# Interface mutations in a minibinder against a large polyvalent protein associated domain-containing protein

The target was a large polyvalent protein associated domain-containing protein from Micrococcaceae.

Target sequence: MTNSELLPYATEFVFTPAGTDRKDPDTRHFRVTVTWRGEDTWAVTWMGECWNGTEWEWEPSPSSREEDFLARCRFTLEEACTHARALADTVMPNGATFAQWQARRAAMQEAGGQ

Starting binder sequence: ELERLLYRFEQNVDALDPKDIDALKYLAKLGKEIEKVIKNDDEKKEIVKRELGGVFEDYLVYKKSKSKKDLIKYAKNAKEFFAKKR

A model of the two together, with the target as the first chain:
């Protein structure tokens, strides 16, 4: 069975920043998730937010998802994955991207006060 | 509104390195946002008491003192609070 034959069964794809060791649990907060929401309809999510093509916005409970929200926050799988791959480098847990987070840790170790 | 802020607070605490002072300052920014949302709303204040325990009070202590010691205490207690929920 090929990977493409498995796609109809997949409901989530998780994307990490460039250069991430995917086995390192400390990197989990930089993960951007592509989540199935219906036929050819996927969401791009991070920390409870949904990507709308230009910014992150809160994803309400399913009963509160109105047509305008759905129109801007739903993508084809290809579009969603393209967004998620790029967005993983830009999300800011505690106000820092993955690259900034790594640099801060290196700087703290170099200062010797940790 | 408040639900969004509380979820973001928990996620950022889970990601927090207590030795990263810039990250601690971001957590104080989140505390300020929560304070703004619950102003003059007793129901929301009770939700914060339930969902954050004493952690929001630690933010208020830091807000008054502006000391690094109190910022560290706020972040440490937040981390401990959510560690207990697991």
């Amino acid at each position: 069975m090929t990977n493409s034959e498995l796609l109809p069964y997949a409901t989530e794809f998780v994307f990490t920043p460039a250069g991430t060791d995917r086995k390192d649990p400390d990197t989990r907060h930089f993960r951007v998730t592509v989540t199935w929401r219906g036929e050819d309809t996927w969401a791009v999510t991070w920390m409870g937010e949904c990507w709308n093509g230009t910014e992150w916005e809160w994803e309400p409970s399913p009963s509160s998802r109105e047509e305008d929200f759905l129109a801007r926050c739903r993508f084809t799988l290809e579009e969603a994955c393209t967004h998620a791959r790029a967005l993983a480098d830009t999300v800011m847990p505690n106000g820092a991207t993955f690259a900034q987070w790594q640099a801060r840790r290196a700087a703290m170790q170099e200062a010797g006060g940790q | 509104e408040l639900e969004r802020l509380l979820y973001r607070f928990e996620q950022n605490v889970d990601a927090l390195d207590p030795k990263d002072i810039d990250a601690l300052k971001y957590l104080a920014k989140l505390g300020k946002e929560i304070e703004k949302v619950i102003k003059n709303d007793d129901e929301k204040k009770e939700i914060v008491k339930r969902e954050l325990g004493g952690v929001f009070e630690d933010y208020l202590v830091y807000k008054k003192s502006k000391s690094k010691k109190d910022l560290i205490k706020y972040a440490k207690n937040a981390k401990e609070f959510f560690a207990k929920k697991r």

Every structure described here, and every gain, loss or lack of change, was computed rather than measured.

## Trial 1: R8K

R8K, in the binder's first helix, left the modelled interaction about as strong as in the starting design. Arg8 had formed a salt bridge with the target's Glu49, and lysine formed one too, so either positive side chain appeared to serve in this setting. The starting design was retained.

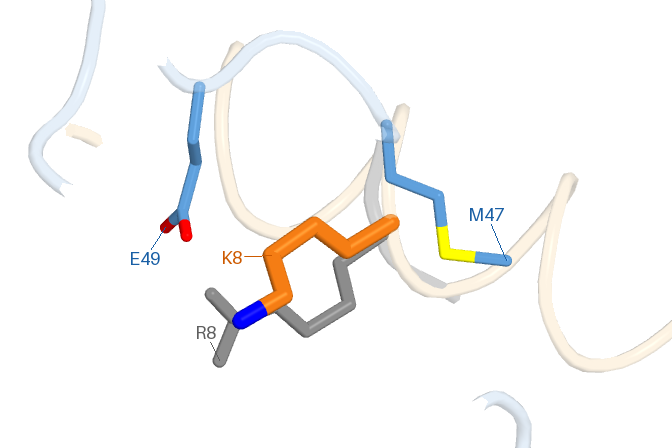
R8K beside the target's Met47 and Glu49, with the old side chain in gray, the new one in orange and target residues in blue. In every panel, a dashed line is a polar contact in that particular model; the description keeps to bonds found in a majority of the models.

## Trial 2: R4P and R8K

Combining R4P with R8K made the modelled interaction stronger. Arg4, near the start of the first helix, had paired with the target's Glu49 and leaned against its Trp58. Proline gave up the salt bridge but stayed against the tryptophan, while the binder's Lys8 maintained a charge pair with Glu49.

Because R8K alone had been neutral, the gain probably came from proline, alone or in concert with lysine. Its compact ring can sit well against an aromatic face, and helices tolerate it best in their first turn. Both mutations were carried forward.

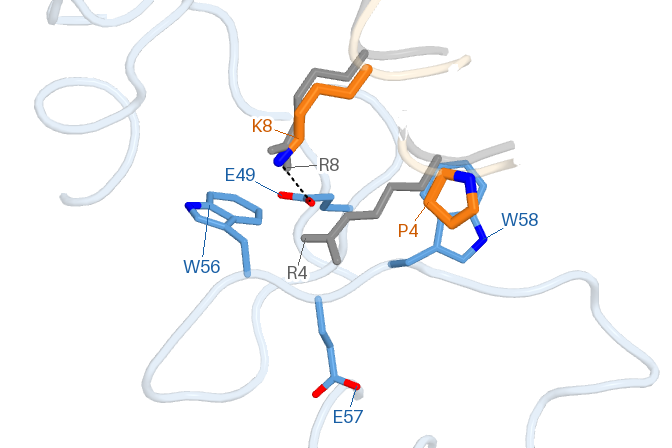
R4P and R8K with the target's Glu49, Trp56, Glu57 and Trp58.

## Trial 3: Y26R

With Y26R, in the second helix, the modelled interaction became far weaker. Tyr26 had lain against the target loop at Asn94 and Gly95, whereas the arginine variant could not be placed reliably on the target. Glycine leaves the backbone exposed, and a flexible, charged chain may have matched that surface less well than tyrosine's flat, hydroxyl-bearing ring. The mutation was dropped.

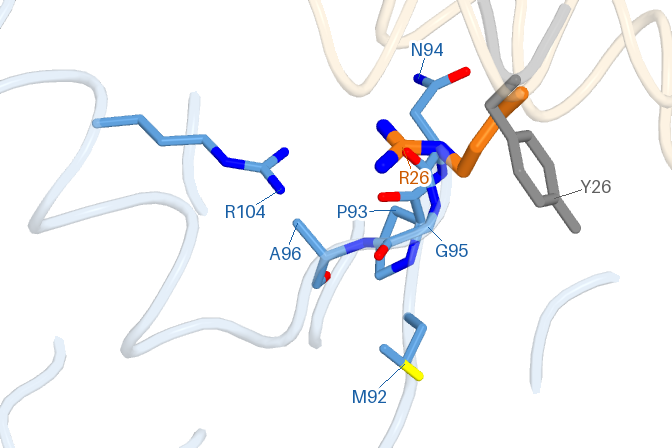
Y26R laid onto the earlier design's pose, near target residues Met92 to Ala96 and Arg104.

## Trial 4: D22E

D22E strengthened the modelled interaction. Asp22, in the binder's second helix, had both rested against the target's Arg104 and formed a salt bridge with it. Glutamate, with the same charge and an extra methylene, kept the close contact without the salt bridge, so the contacts did not explain the gain. The best design so far now carried R4P, R8K and D22E.

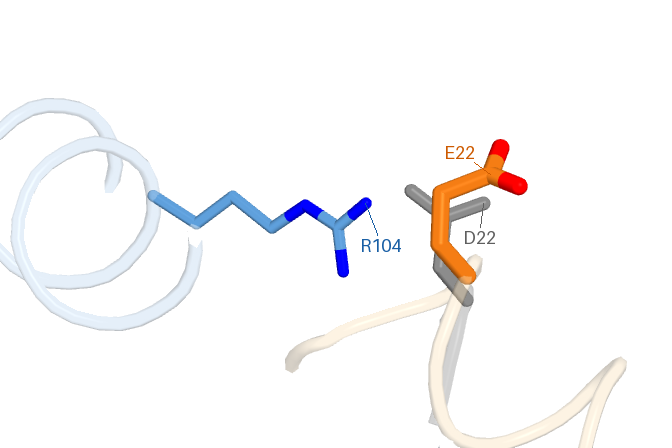
D22E next to the target's Arg104.

## Trial 5: Q11I

The modelled interaction weakened sharply with Q11I. Gln11, in the first helix, had touched the target's Met47, and with isoleucine there was no dependable binding arrangement. A hydrophobic residue is a reasonable partner for methionine, so the trouble may have been shape: isoleucine branches right beside the backbone and has a shorter reach. The mutation was not kept.

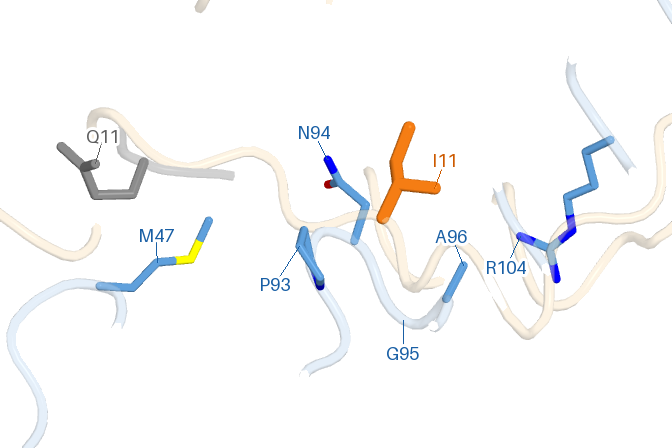
Q11I laid onto the earlier design's pose, with the target's Met47, Pro93 to Ala96 and Arg104.

## Trial 6: Y26K

Y26K made the modelled interaction much weaker. It removed the binder ring that had covered the target's Asn94 and Gly95, and the binder's position became uncertain. As with arginine, a long positive side chain seemed a poor substitute for tyrosine's particular fit against this loop. Tyr26 stayed.

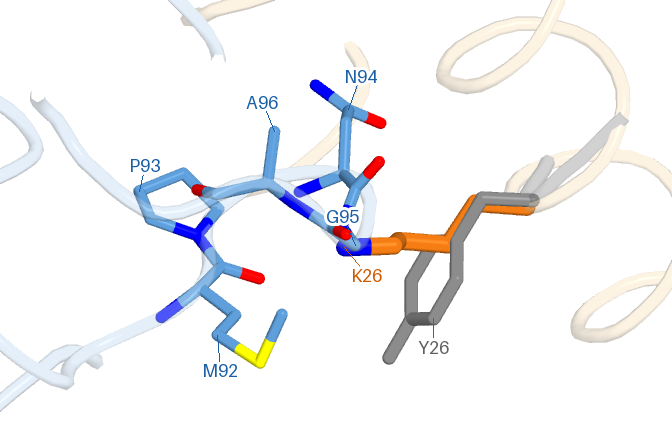
Y26K superimposed on the earlier design's pose, beside target residues Met92 to Ala96.

## Trial 7: L16E and Y26H

Together, L16E and Y26H produced a far weaker modelled interaction. Leu16, in the loop after the binder's first helix, had only grazed the target's Asn94, while Tyr26 had rested on both Asn94 and Gly95. The variant gave no trustworthy complex from which to read new contacts. The earlier Tyr26 results made the smaller histidine ring a suspect, but the added charge at position 16 could also have contributed. Neither mutation was adopted.

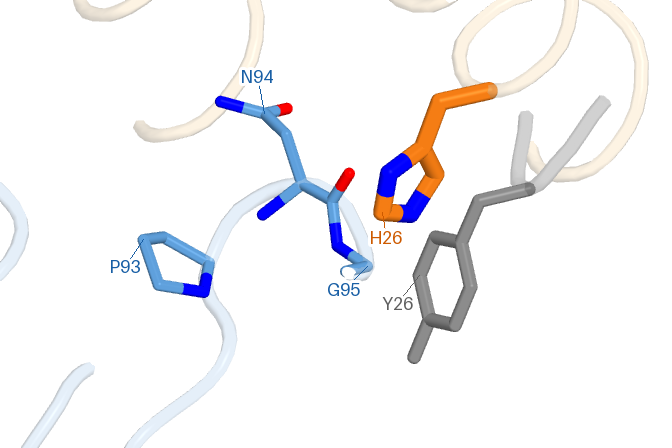
Y26H with the target's Pro93, Asn94 and Gly95.

## Trial 8: L16Y and A23S

The pair L16Y and A23S weakened the modelled interaction. In the binder's loop, Tyr16 made a backbone hydrogen bond to the target's Asn94, which leucine had scarcely reached. In the second helix, Ser23 stayed against Asn94 as alanine had. However, the binder's Asn12 lost its snug contact with that same residue, suggesting that the new bond came at the cost of an existing fit. The two effects could not be separated, and both mutations were discarded.

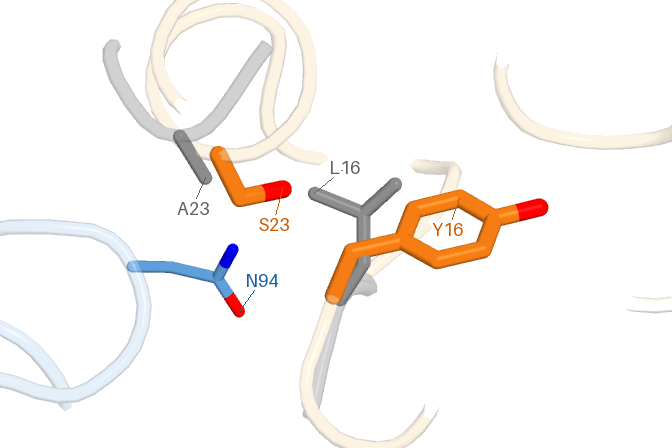
L16Y and A23S around the target's Asn94.

## Trial 9: A15Y and Y26W

A much weaker modelled interaction followed from A15Y with Y26W. The binder's Ala15, in the first helix, had sat against the target's His29, and Tyr26 against its Asn94 and Gly95. With both side chains enlarged, the binder had no well-defined placement. Crowding at either site was plausible, though neither mutation was tested alone. The best design so far was unchanged.

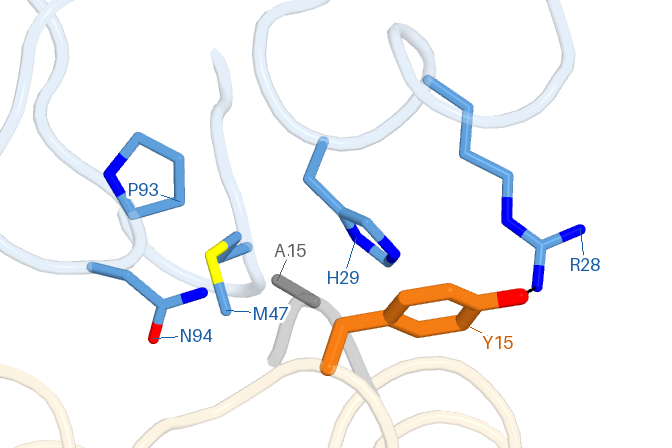
A15Y among the target's Arg28, His29, Met47, Pro93 and Asn94.

## Trial 10: P4V

P4V left the modelled interaction weaker. Proline had contacted the target's Trp58, and valine reached both Trp58 and Gly48, but the binder's Tyr7 lost its own contact with Gly48. Valine may therefore have shifted how the first helix sat, displacing a useful contact. Pro4 was retained.

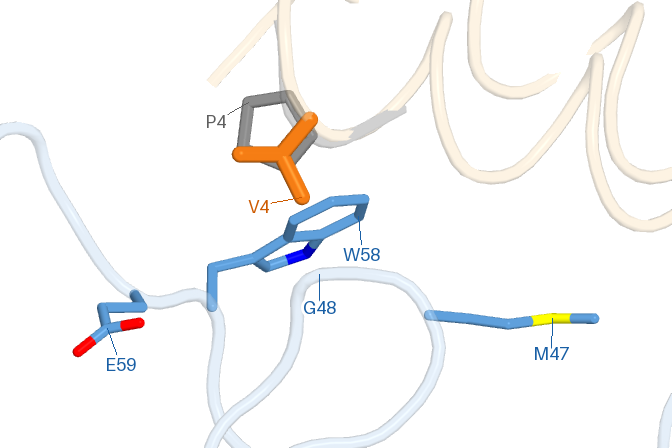
P4V with the old binder laid onto the new pose, near the target's Met47, Gly48, Trp58 and Glu59.

## Trial 11: K8R

The reversion K8R weakened the modelled interaction. In the best design so far, Lys8 by now only brushed the target's Glu49, and arginine restored a salt bridge there. That change would ordinarily look favorable, so the contacts did not account for the result. Lysine was kept.

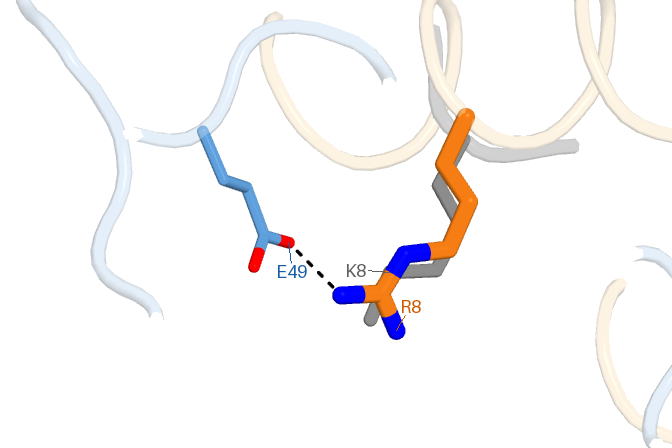
K8R opposite the target's Glu49.

## Trial 12: P4W

With P4W, the modelled interaction got weaker. Tryptophan lay against the target's Trp58, as proline had, and its larger surface gained no new partner. Alongside the arginine and valine results, this suggested that proline's shape or backbone constraint mattered more than hydrophobic bulk at the start of the helix. The mutation was set aside.

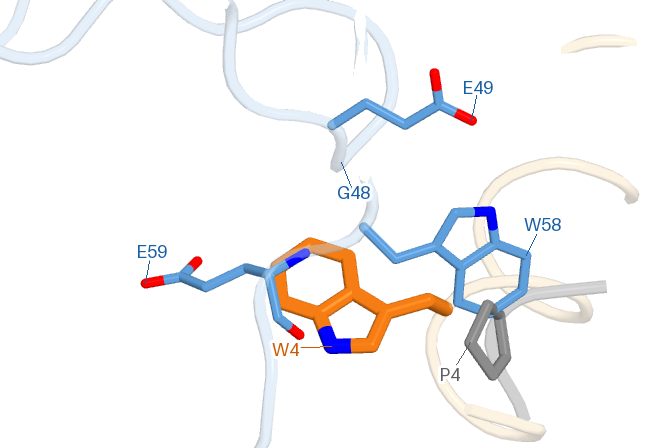
P4W with the target's Gly48, Glu49, Trp58 and Glu59.

## Trial 13: Q11F

Q11F made the modelled interaction stronger. Where glutamine had touched only the target's Met47, phenylalanine nestled among His29, Trp46, Met47 and Pro93. The binder's Lys8 also settled against the target's Met47 and Glu49.

These target rings and the methionine offer good surroundings for an aromatic side chain. Given the result with isoleucine, the benefit probably depended on phenylalanine's reach and flatness, beyond hydrophobicity alone. Q11F joined R4P, R8K and D22E in the best design so far.

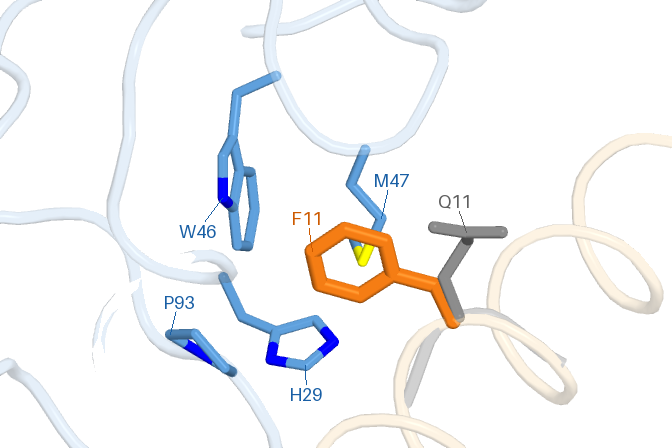
Q11F among the target's His29, Trp46, Met47 and Pro93.

## Trial 14: K8R

Repeated with Phe11 in place, K8R left the modelled interaction essentially unchanged. Both lysine and arginine touched the target's Met47 and formed a salt bridge with Glu49, although only lysine also fitted closely against that glutamate. Any preference for lysine thus seemed to depend on the surrounding sequence. Lys8 remained.

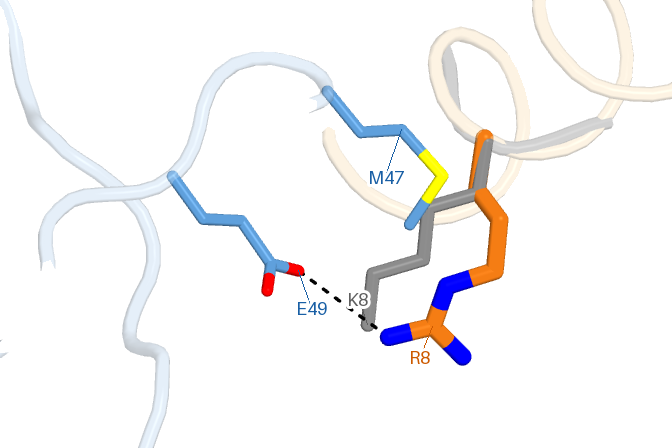
K8R beside the target's Met47 and Glu49.

## Trial 15: Y26F

Y26F greatly weakened the modelled interaction. The mutation removed only the hydroxyl from the ring that had lain on the target's Asn94 and Gly95, yet the binder could no longer be positioned with confidence. An aromatic ring alone was apparently insufficient. No hydrogen bond had been identified for Tyr26, so the contacts left the hydroxyl's role unexplained. Tyrosine was kept.

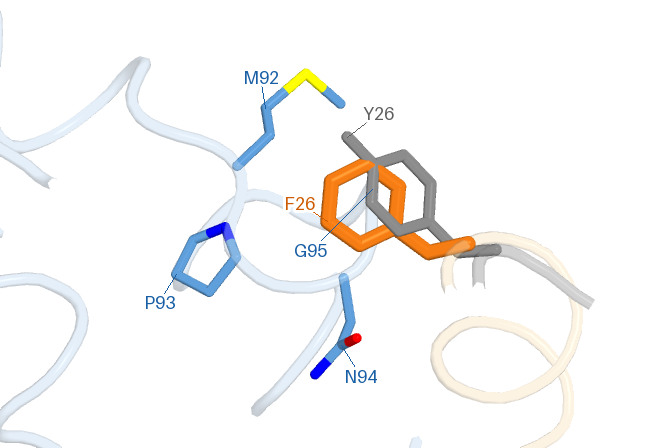
Y26F laid onto the earlier design's pose, beside target residues Met92 to Gly95.

## Trial 16: N12D

The modelled interaction became far weaker with N12D. Asn12, in the first helix, had fitted against the target's Asn94, with hydrogen bonds involving the backbone of each residue. The aspartate variant had no reliable bound arrangement. Aspartate is similar in size, but its side chain cannot donate a hydrogen bond, and its charge may have been unwelcome beside the loop's backbone. The mutation was rejected.

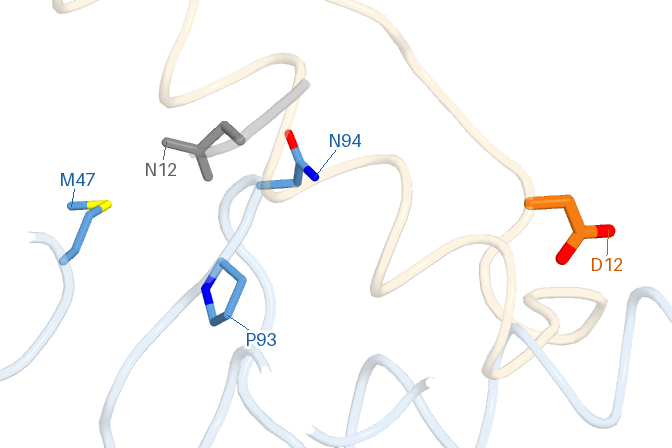
N12D superimposed on the earlier design's pose, with the target's Met47, Pro93 and Asn94.

## Trial 17: A15R

A15R resulted in a much weaker modelled interaction. Arginine still touched the target's His29, as alanine had, but the binder's Phe11 lost contact with the target's Pro93, and Lys8 lost its close fit against Glu49. The long, charged side chain may have nudged the first helix out of position. Ala15 was retained.

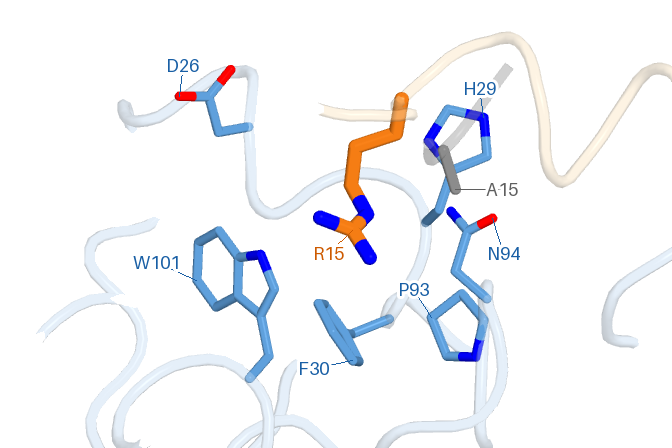
A15R with the target's Asp26, His29, Phe30, Pro93, Asn94 and Trp101.

## The design with R4P, R8K, Q11F and D22E

The best design overall came from trial 13, and its modelled interaction was far stronger than that of the starting design. Its interface was predicted with confidence.

Final binder sequence: ELEPLLYKFEFNVDALDPKDIEALKYLAKLGKEIEKVIKNDDEKKEIVKRELGGVFEDYLVYKKSKSKKDLIKYAKNAKEFFAKKR

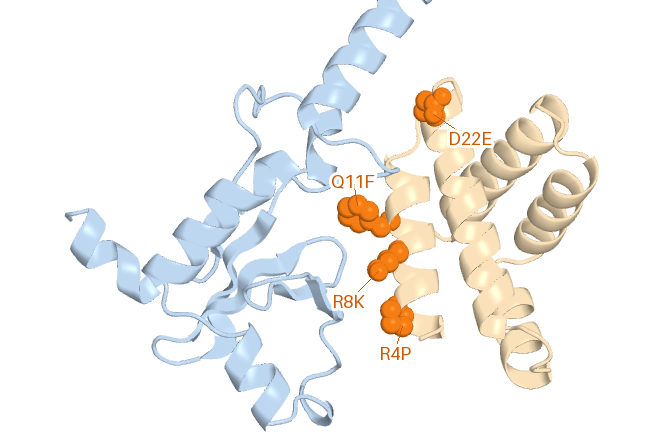
The whole final complex, with the target in pale blue, the binder in pale orange and the side chains changed by R4P, R8K, Q11F and D22E as orange spheres.

## What the predictions favored

Along the binder's first helix, the predictions favored proline at position 4 against the target's Trp58, and phenylalanine at 11 among its His29, Trp46, Met47 and Pro93. At position 8, facing the target's Glu49, lysine matched or bettered arginine. The target loop at Asn94 and Gly95 appeared especially demanding, calling for asparagine's neutral amide at binder position 12 and tyrosine at 26. Small alanine suited position 15, and glutamate was preferred to aspartate at 22, beside the target's Arg104.

Other binder contacts persisted but were never varied: Glu3 with the target's Trp58, Tyr7 with Met47, Gly48 and Trp58, Asp14 with Arg28 and His29, and Asp20 with Arg104 and Met108. Binder positions 16 and 23 changed only in paired mutations, so their individual needs remained open.

The predictions argued most strongly against replacing the binder's Tyr26, or introducing aspartate at 12, isoleucine at 11 or a large side chain such as arginine at 15. An added salt bridge or hydrogen bond did not by itself ensure a stronger modelled interaction, and variants that loosened neighboring contacts fared worse.